The binder covers a stretch of beta sheet and the neighboring loops on a SWIM-type domain-containing protein from a Thermoprotei archaeon, a surface that mixes aliphatic side chains with polar and charged ones. The binder is a nanobody, and both chains are numbered sequentially rather than by an antibody scheme. All structures and outcomes here are computed, not measured, and real binding may differ.

Target sequence: MEREACTTLSQISEDALRLALAKLRARFRGKSKAWLKRCAKRLKDVQRVDVDSWAVKGRPELGDRYPSYLVRVIDGRYRCSCHSPYRPYAAKRRRSVCSHVGSVVLYRLVKRLGGLGDA

Starting nanobody: QVQLQESGGGLVQAGGSLRLSCAASGHFFNLLVMGWFRQAPGKEREFVGAISPGGRPLSYADSVKDRFTISRDNAKNTVYLEMNNLKPEDTAVYYCAATFNPKRGVSRESSYRYWGQGTQVTVSS

This is the structural model for those sequences.
């Protein structure tokens, strides 16, 4: 039985999301409940574009100034284009994890917990 | 997937000008680092220049600095190479390249994942 095609797929997605959110909160303990909610809201906007890169659709209602954001893994660390040297004000935000990064971490956790392989 | 297609190559006299275009297909062009490379007959492919997703030139090869200008139009999914004061040594096949993550630096061929087929530029004396 193909687990993605049966009735448990949507139920697995809900359970995977709840567990992934718990893991996200544990990983980023200094982040607010509002930040976690923003990461969850962005989840549908995350798309993997390369082996170590994800695009995140911008949302003006979440405070975004650009139509898309790029999240990359460089030397084992997440980098978002809002902290990129290609964007002049990125340095002011280098010390905090943005919800674009958080949404990519959440996306990867959900995919991993849903049995779809590494994200 | 990103597909790239160069155009605008041709024959031009020394001292002349030419503008190359590279049309990109696929999603997320505005997140790509774009680069130009060239390969003269019998030589290794060499870096020409690169431009950030936001349209800021990142680097130029010393041999083309002050003569070539890279630019992009994200609404048209197109990157340009404006070449001025052309010399016979600029004769080459010019390649457009793209990557989301230039891990080894913007001047390294191995940093770029997506490549066009190339367009020939021939500069006669």

At the outset, F28 and L31 in the nanobody's CDR1 and F100 in its CDR3 lie against the sheet. Also in CDR3, N101 meets target R72, while K103 and R113 form salt bridges with target D52 and D50, respectively. Every mutation is in the nanobody, and each variant is compared with its parent, the best design up to that point.

The first variant is L31->W + V33->I + F100->L. In the parent, L31 rests on target S68, Y69 and L70, F100 covers target V49 and L70, and V33 has no consistent partner. Predicted affinity decreases sharply, and the nanobody cannot be placed reliably. Enlarging one hydrophobic contact while shrinking another may spoil their shared fit around target L70, though the mutations cannot be judged separately.

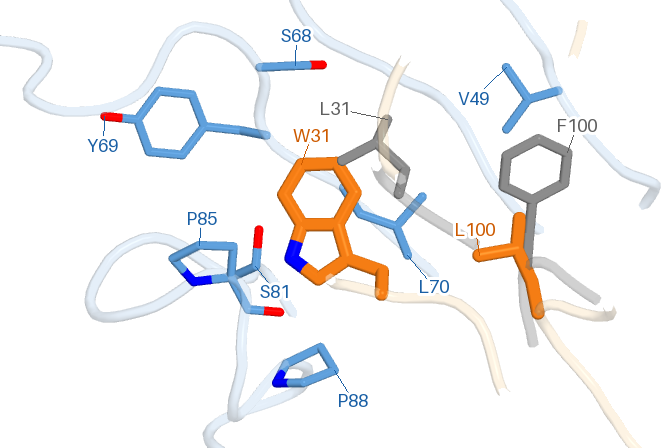
L31->W and F100->L near target V49, S68, Y69 and L70, with old side chains in gray, new ones in orange and target residues in blue. Here and below, any dashes link polar atoms that lie close in one sampled model; the discussion ignores those that don't recur across predictions.

F28->A + V33->I + F100->L repeats two of those mutations and also removes the F28 ring, which lies across target Q47, V49 and A55. The calculation strongly disfavors it and settles on no clear binding mode. Losing both aromatic rings plausibly leaves too little nonpolar surface against the sheet.

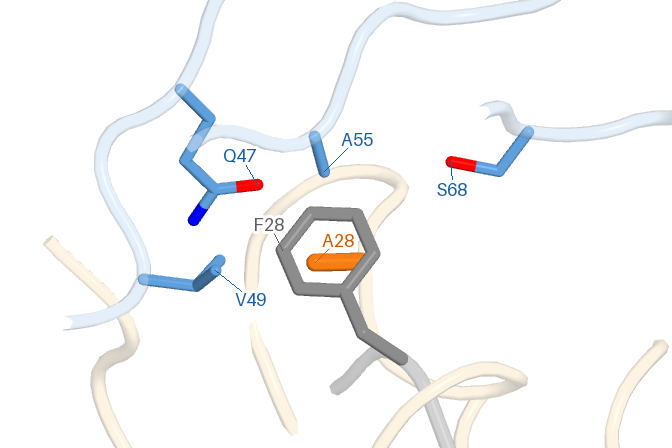
F28->A beside target Q47, V49, A55 and S68.

N101->H puts an imidazole in place of the amide that leans on target R72. It is predicted to be neutral, and the parent is retained. The histidine keeps that contact and adds a hydrogen bond to the arginine. The nanobody also shifts, so that its N30 meets target P67 while its R113 stops packing against target D50. These gains and losses may cancel.

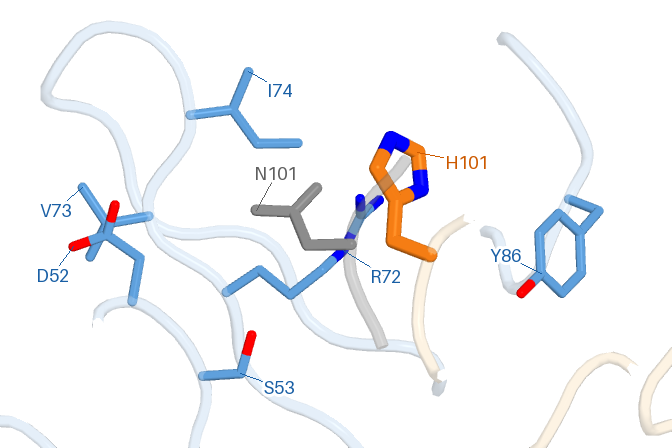
N101->H with target D52, S53, R72 and I74.

F100->M + N101->S alters the adjacent CDR3 residues that touch target V49 and L70 and target R72, respectively. The pair is expected to reduce affinity greatly, and no dependable complex emerges. Methionine is hydrophobic but flexible, so it may be a poor substitute for a flat ring, while serine may be too short to reach the arginine.

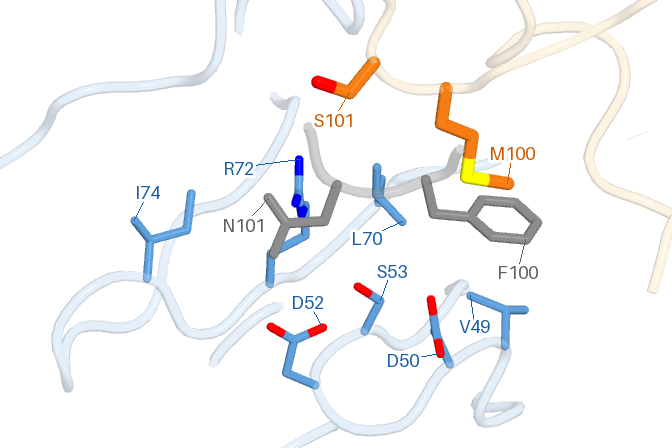
F100->M and N101->S facing target V49, D50, L70 and R72.

F100->L alone changes only the side chain over target V49 and L70. It is predicted to be highly deleterious, leaving the nanobody's position uncertain. Hydrophobicity by itself appears insufficient here, and the reach and broad face of phenylalanine probably matter. This mutation could account for the first two results, which therefore say little about the mutations that accompany it.

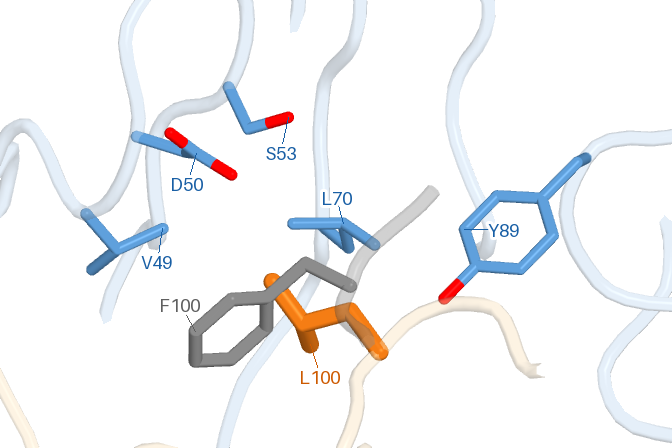
F100->L next to target V49, D50, S53 and L70.

In F28->S + F100->S + N101->Q, serines replace the rings that cover target Q47, V49, A55 and L70, and the amide beside target R72 is lengthened. Predicted affinity falls steeply, with no trustworthy placement to inspect. Small hydroxyl side chains would be expected to leave the nonpolar patch exposed. The glutamine's own effect is unknown.

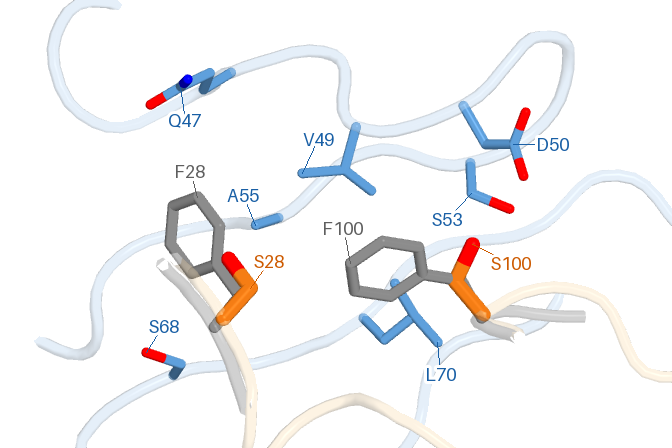
F28->S and F100->S, laid onto the parent's pose, near target Q47, V49, A55 and L70.

N30->D + G54->H changes a CDR1 asparagine that only grazes target P67 and S68, and a CDR2 glycine with no lasting contact. The variant is favored by the calculation and becomes the parent. D30 hydrogen-bonds to target S68, while H54 lies against target Y86 and hydrogen-bonds to target R87. A carboxylate is a good acceptor for a serine hydroxyl, and histidine offers a polar ring where glycine has no side chain. Either or both could supply the gain.

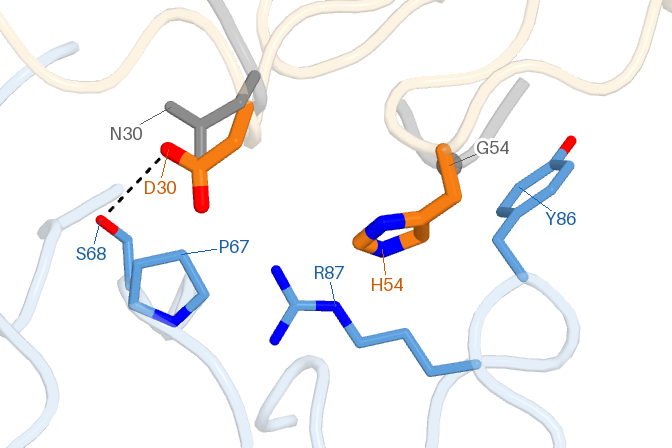
N30->D and G54->H with target P67, S68, Y86 and R87.

F28->I + D30->L + L31->T recasts CDR1. In the new parent, all three residues touch target S68, with F28 also on target Q47 and A55, and L31 on target A55, Y69 and L70. A large drop in affinity is predicted, and the binding geometry is unresolved. The likely cost is some combination of a lost ring, a lost hydrogen bond and a shorter, more polar residue at position 31.

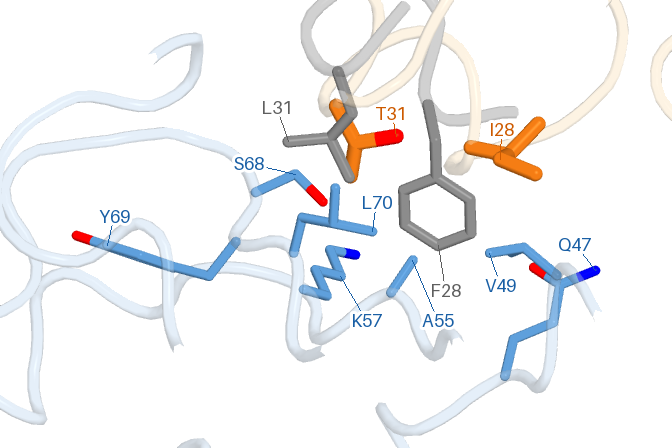
F28->I and L31->T among target Q47, A55, S68, Y69 and L70.

L31->S + L58->P + Y114->W spans all three CDRs. L31 sits on the target's sheet, L58 touches target Y86, and Y114 hydrogen-bonds to the backbone of target V49. This combination is strongly disfavored by the calculation, which yields no credible arrangement of the chains. Serine gives up nonpolar bulk, proline constrains the backbone and tryptophan lacks the tyrosine hydroxyl, so any of them might contribute.

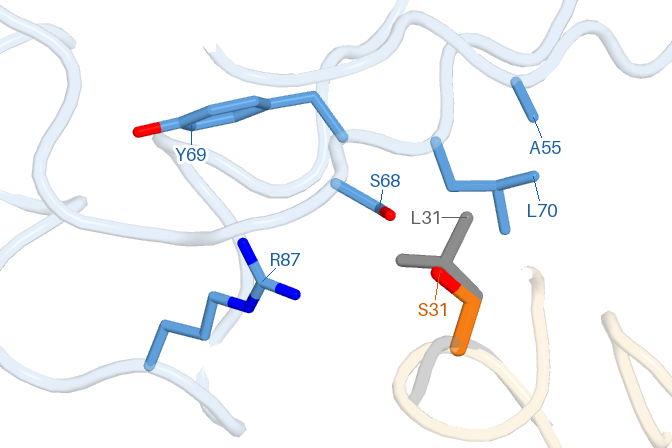
L31->S, superimposed on the parent's pose, with target A55, S68, Y69 and L70.

H27->N + L58->R + N101->H replaces a histidine with no regular partner, the leucine on target Y86, and an asparagine that in this parent both touches and hydrogen-bonds to target R72. Predicted affinity increases, and all three mutations are carried forward. N27 just brushes target Q47, R58 makes no steady contact, and H101 interacts as the asparagine does. These contacts do not explain the gain, although a new hydrogen bond from D30 to the backbone of target S68 suggests that CDR1 may sit better.

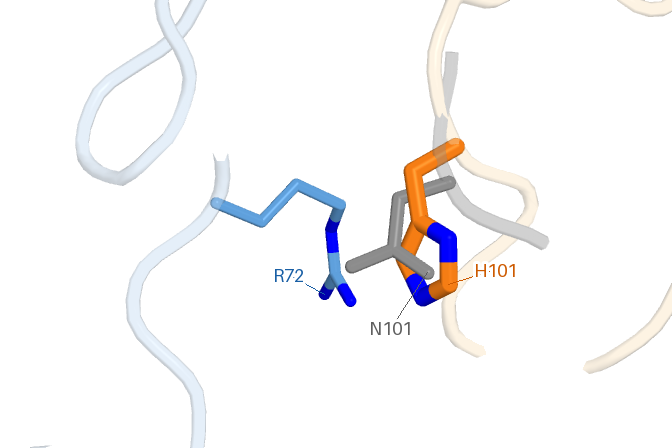
N101->H alongside target R72.

D30->G removes the side chain from the residue that now bonds to both the hydroxyl and the backbone of target S68. It is expected to reduce affinity. Glycine makes no stable contact, and F28 loses its touch on target K57. The aspartate thus seems to help position its neighbors as well as bonding directly.

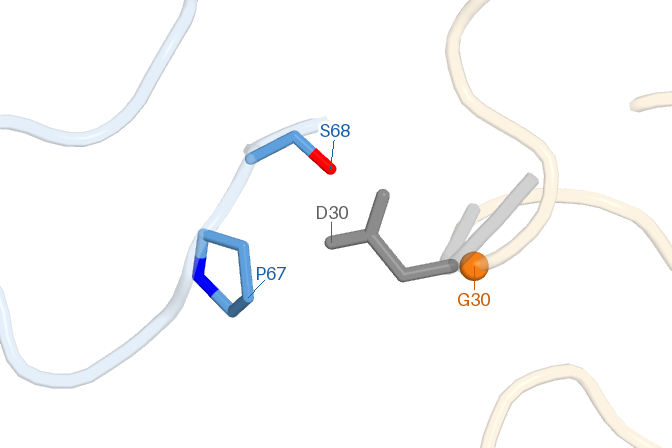
D30->G near target P67 and S68.

D30->I exchanges the same partner of target S68 for a branched hydrocarbon. Predicted affinity decreases markedly. Isoleucine rests on target P67, but the hydrogen bonds disappear, as does the contact between F28 and target K57. Nonpolar packing apparently cannot replace the polar link, and bulk beside an unpartnered serine may cost more than an empty space.

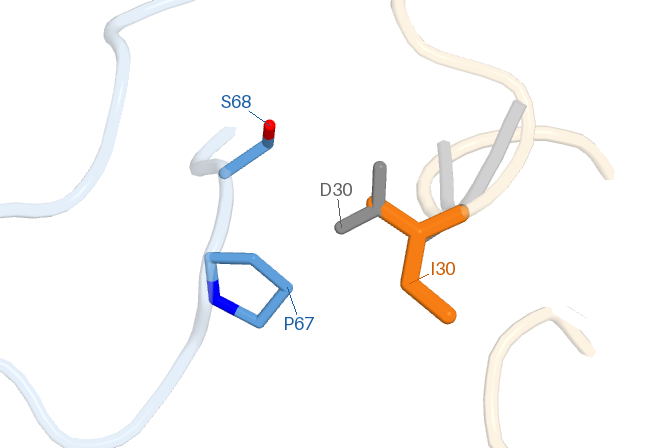
D30->I near target P67 and S68.

F28->K + L31->F + F100->L changes the hydrophobic trio that covers the sheet, including target V49, A55 and L70. The variant is predicted to be severely deleterious and has no well-defined docking. F100->L is already costly in the starting design, so the other two cannot be assessed, though a lysine close to target K57 could add repulsion.

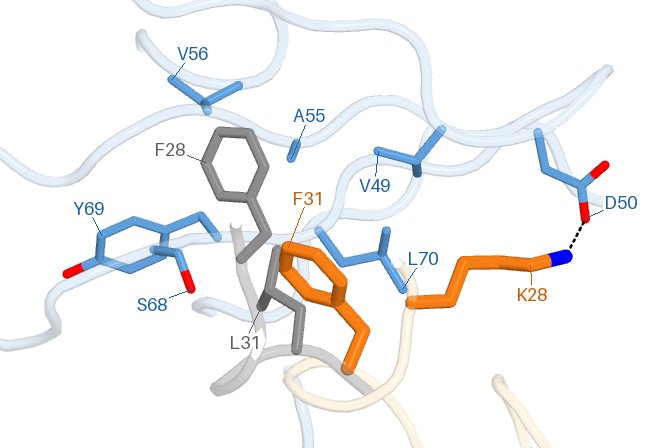
F28->K and L31->F with target V49, A55, S68, Y69 and L70.

D30->A + H101->L puts aliphatic groups in place of the residues that hydrogen-bond to target S68 and R72. The calculation disfavors it by a wide margin. A30 has no persistent contact, L101 lies against target D50 and R72 without hydrogen bonding, and F100 comes away from target L70. Leucine probably suits these charged neighbors poorly, but the loss of D30 may explain much of the decline.

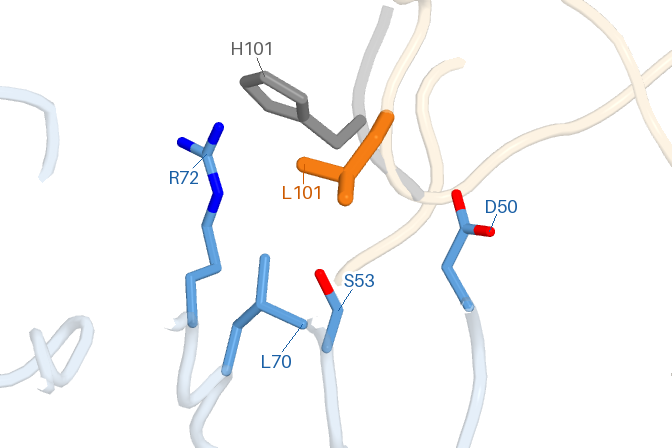
H101->L amid target D50, S53, L70 and R72.

F28->W enlarges the ring that contacts target Q47, A55, K57 and S68. This mutation is expected to enhance affinity, and the variant becomes the parent. Tryptophan keeps those partners, reaches target V56 and forms a hydrogen bond to target Q47. The indole likely fits this partly polar site because it combines a wider face with an NH donor.

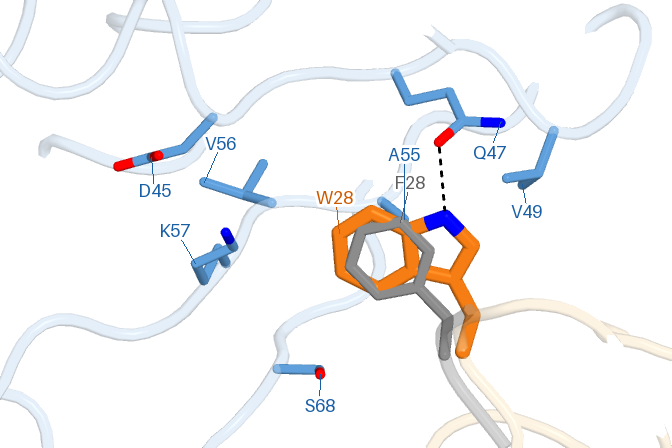
F28->W against target Q47, A55, V56, K57 and S68.

W28->F + D30->N restores two starting residues, replacing the indole bonded to target Q47 and the carboxylate bonded to target S68. Predicted affinity drops substantially. F28 touches target V49 but loses target V56, target K57 and the hydrogen bond. N30 meets target P67 and still bonds to target S68. Giving up tryptophan presumably explains part of the loss, and its size hints that a neutral amide is also a weaker partner than aspartate.

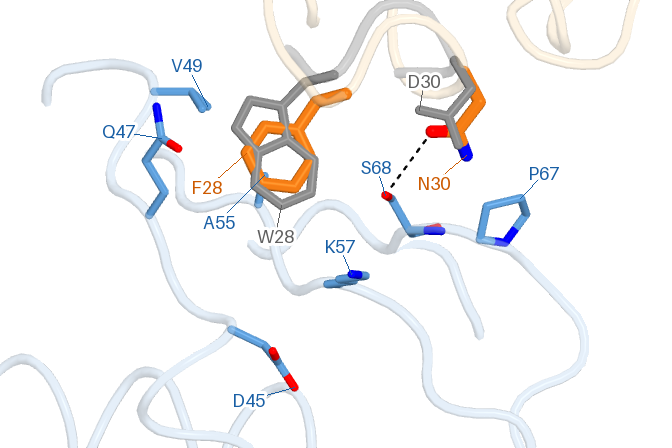
W28->F and D30->N with target Q47, V49, K57, P67 and S68.

R113->F + Y114->V replaces the arginine that forms a salt bridge with target D50 and a tyrosine that now only skims target V49. It is predicted to be strongly deleterious. The nanobody shifts, with F113 settling on target V49 and L70 and V114 making no sustained contact. Losing the charge pair is a likely cause, and the new ring may also compete for the patch used by F100.

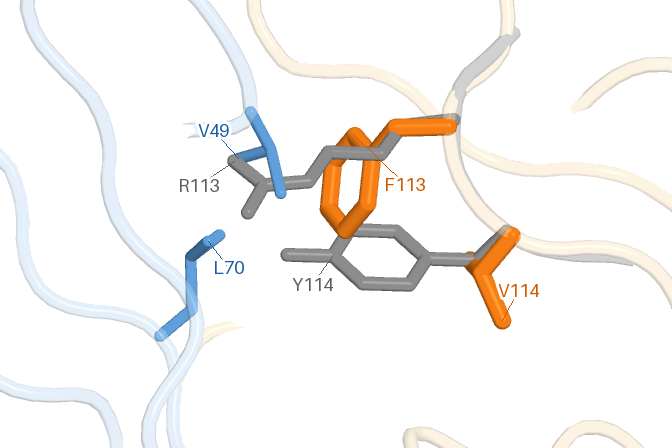
R113->F and Y114->V near target V49 and L70, with the parent laid onto the variant's pose.

The best design overall is the F28->W variant, which differs from the start by H27->N + F28->W + N30->D + G54->H + L58->R + N101->H. The calculation favors it greatly over the starting nanobody, although confidence in its predicted interface is only moderate.

Final nanobody: QVQLQESGGGLVQAGGSLRLSCAASGNWFDLLVMGWFRQAPGKEREFVGAISPHGRPRSYADSVKDRFTISRDNAKNTVYLEMNNLKPEDTAVYYCAATFHPKRGVSRESSYRYWGQGTQVTVSS

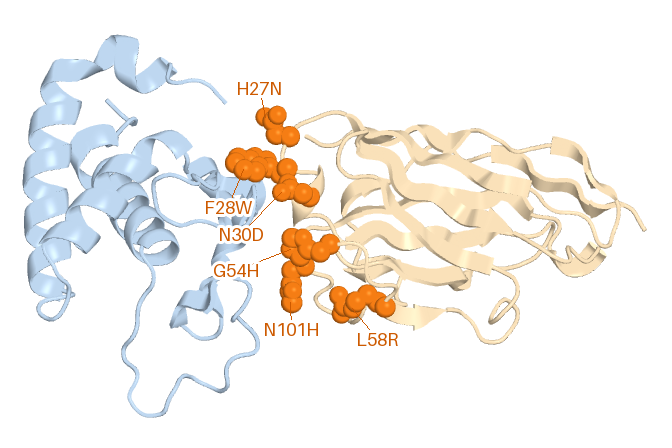
The final complex, with the target in pale blue, the nanobody in pale orange and side chains that differ from the start as orange spheres.

For this target, the predictions favor a binder that covers the nonpolar patch of target V49, A55 and L70 and pairs with the polar residues around it. Binder positions 28, 31 and 100 provide the cover. Tryptophan is preferred to phenylalanine at 28, and phenylalanine is much preferred to leucine at 100, each shown by a single mutation. Leucine is the safest choice at 31, although its replacements appear only in combination.

Around that core, the predictions favor aspartate at 30 for target S68, a hydrogen-bonding histidine or asparagine at 101 for target R72, and arginine at 113 for target D50. Histidine at 54 may help, but its effect is never isolated, nor is that of R113. The changes to avoid are shrinking the aromatic residues and trading these polar partners for hydrophobic ones, since predicted affinity falls in such variants even when the new side chain finds something to pack against.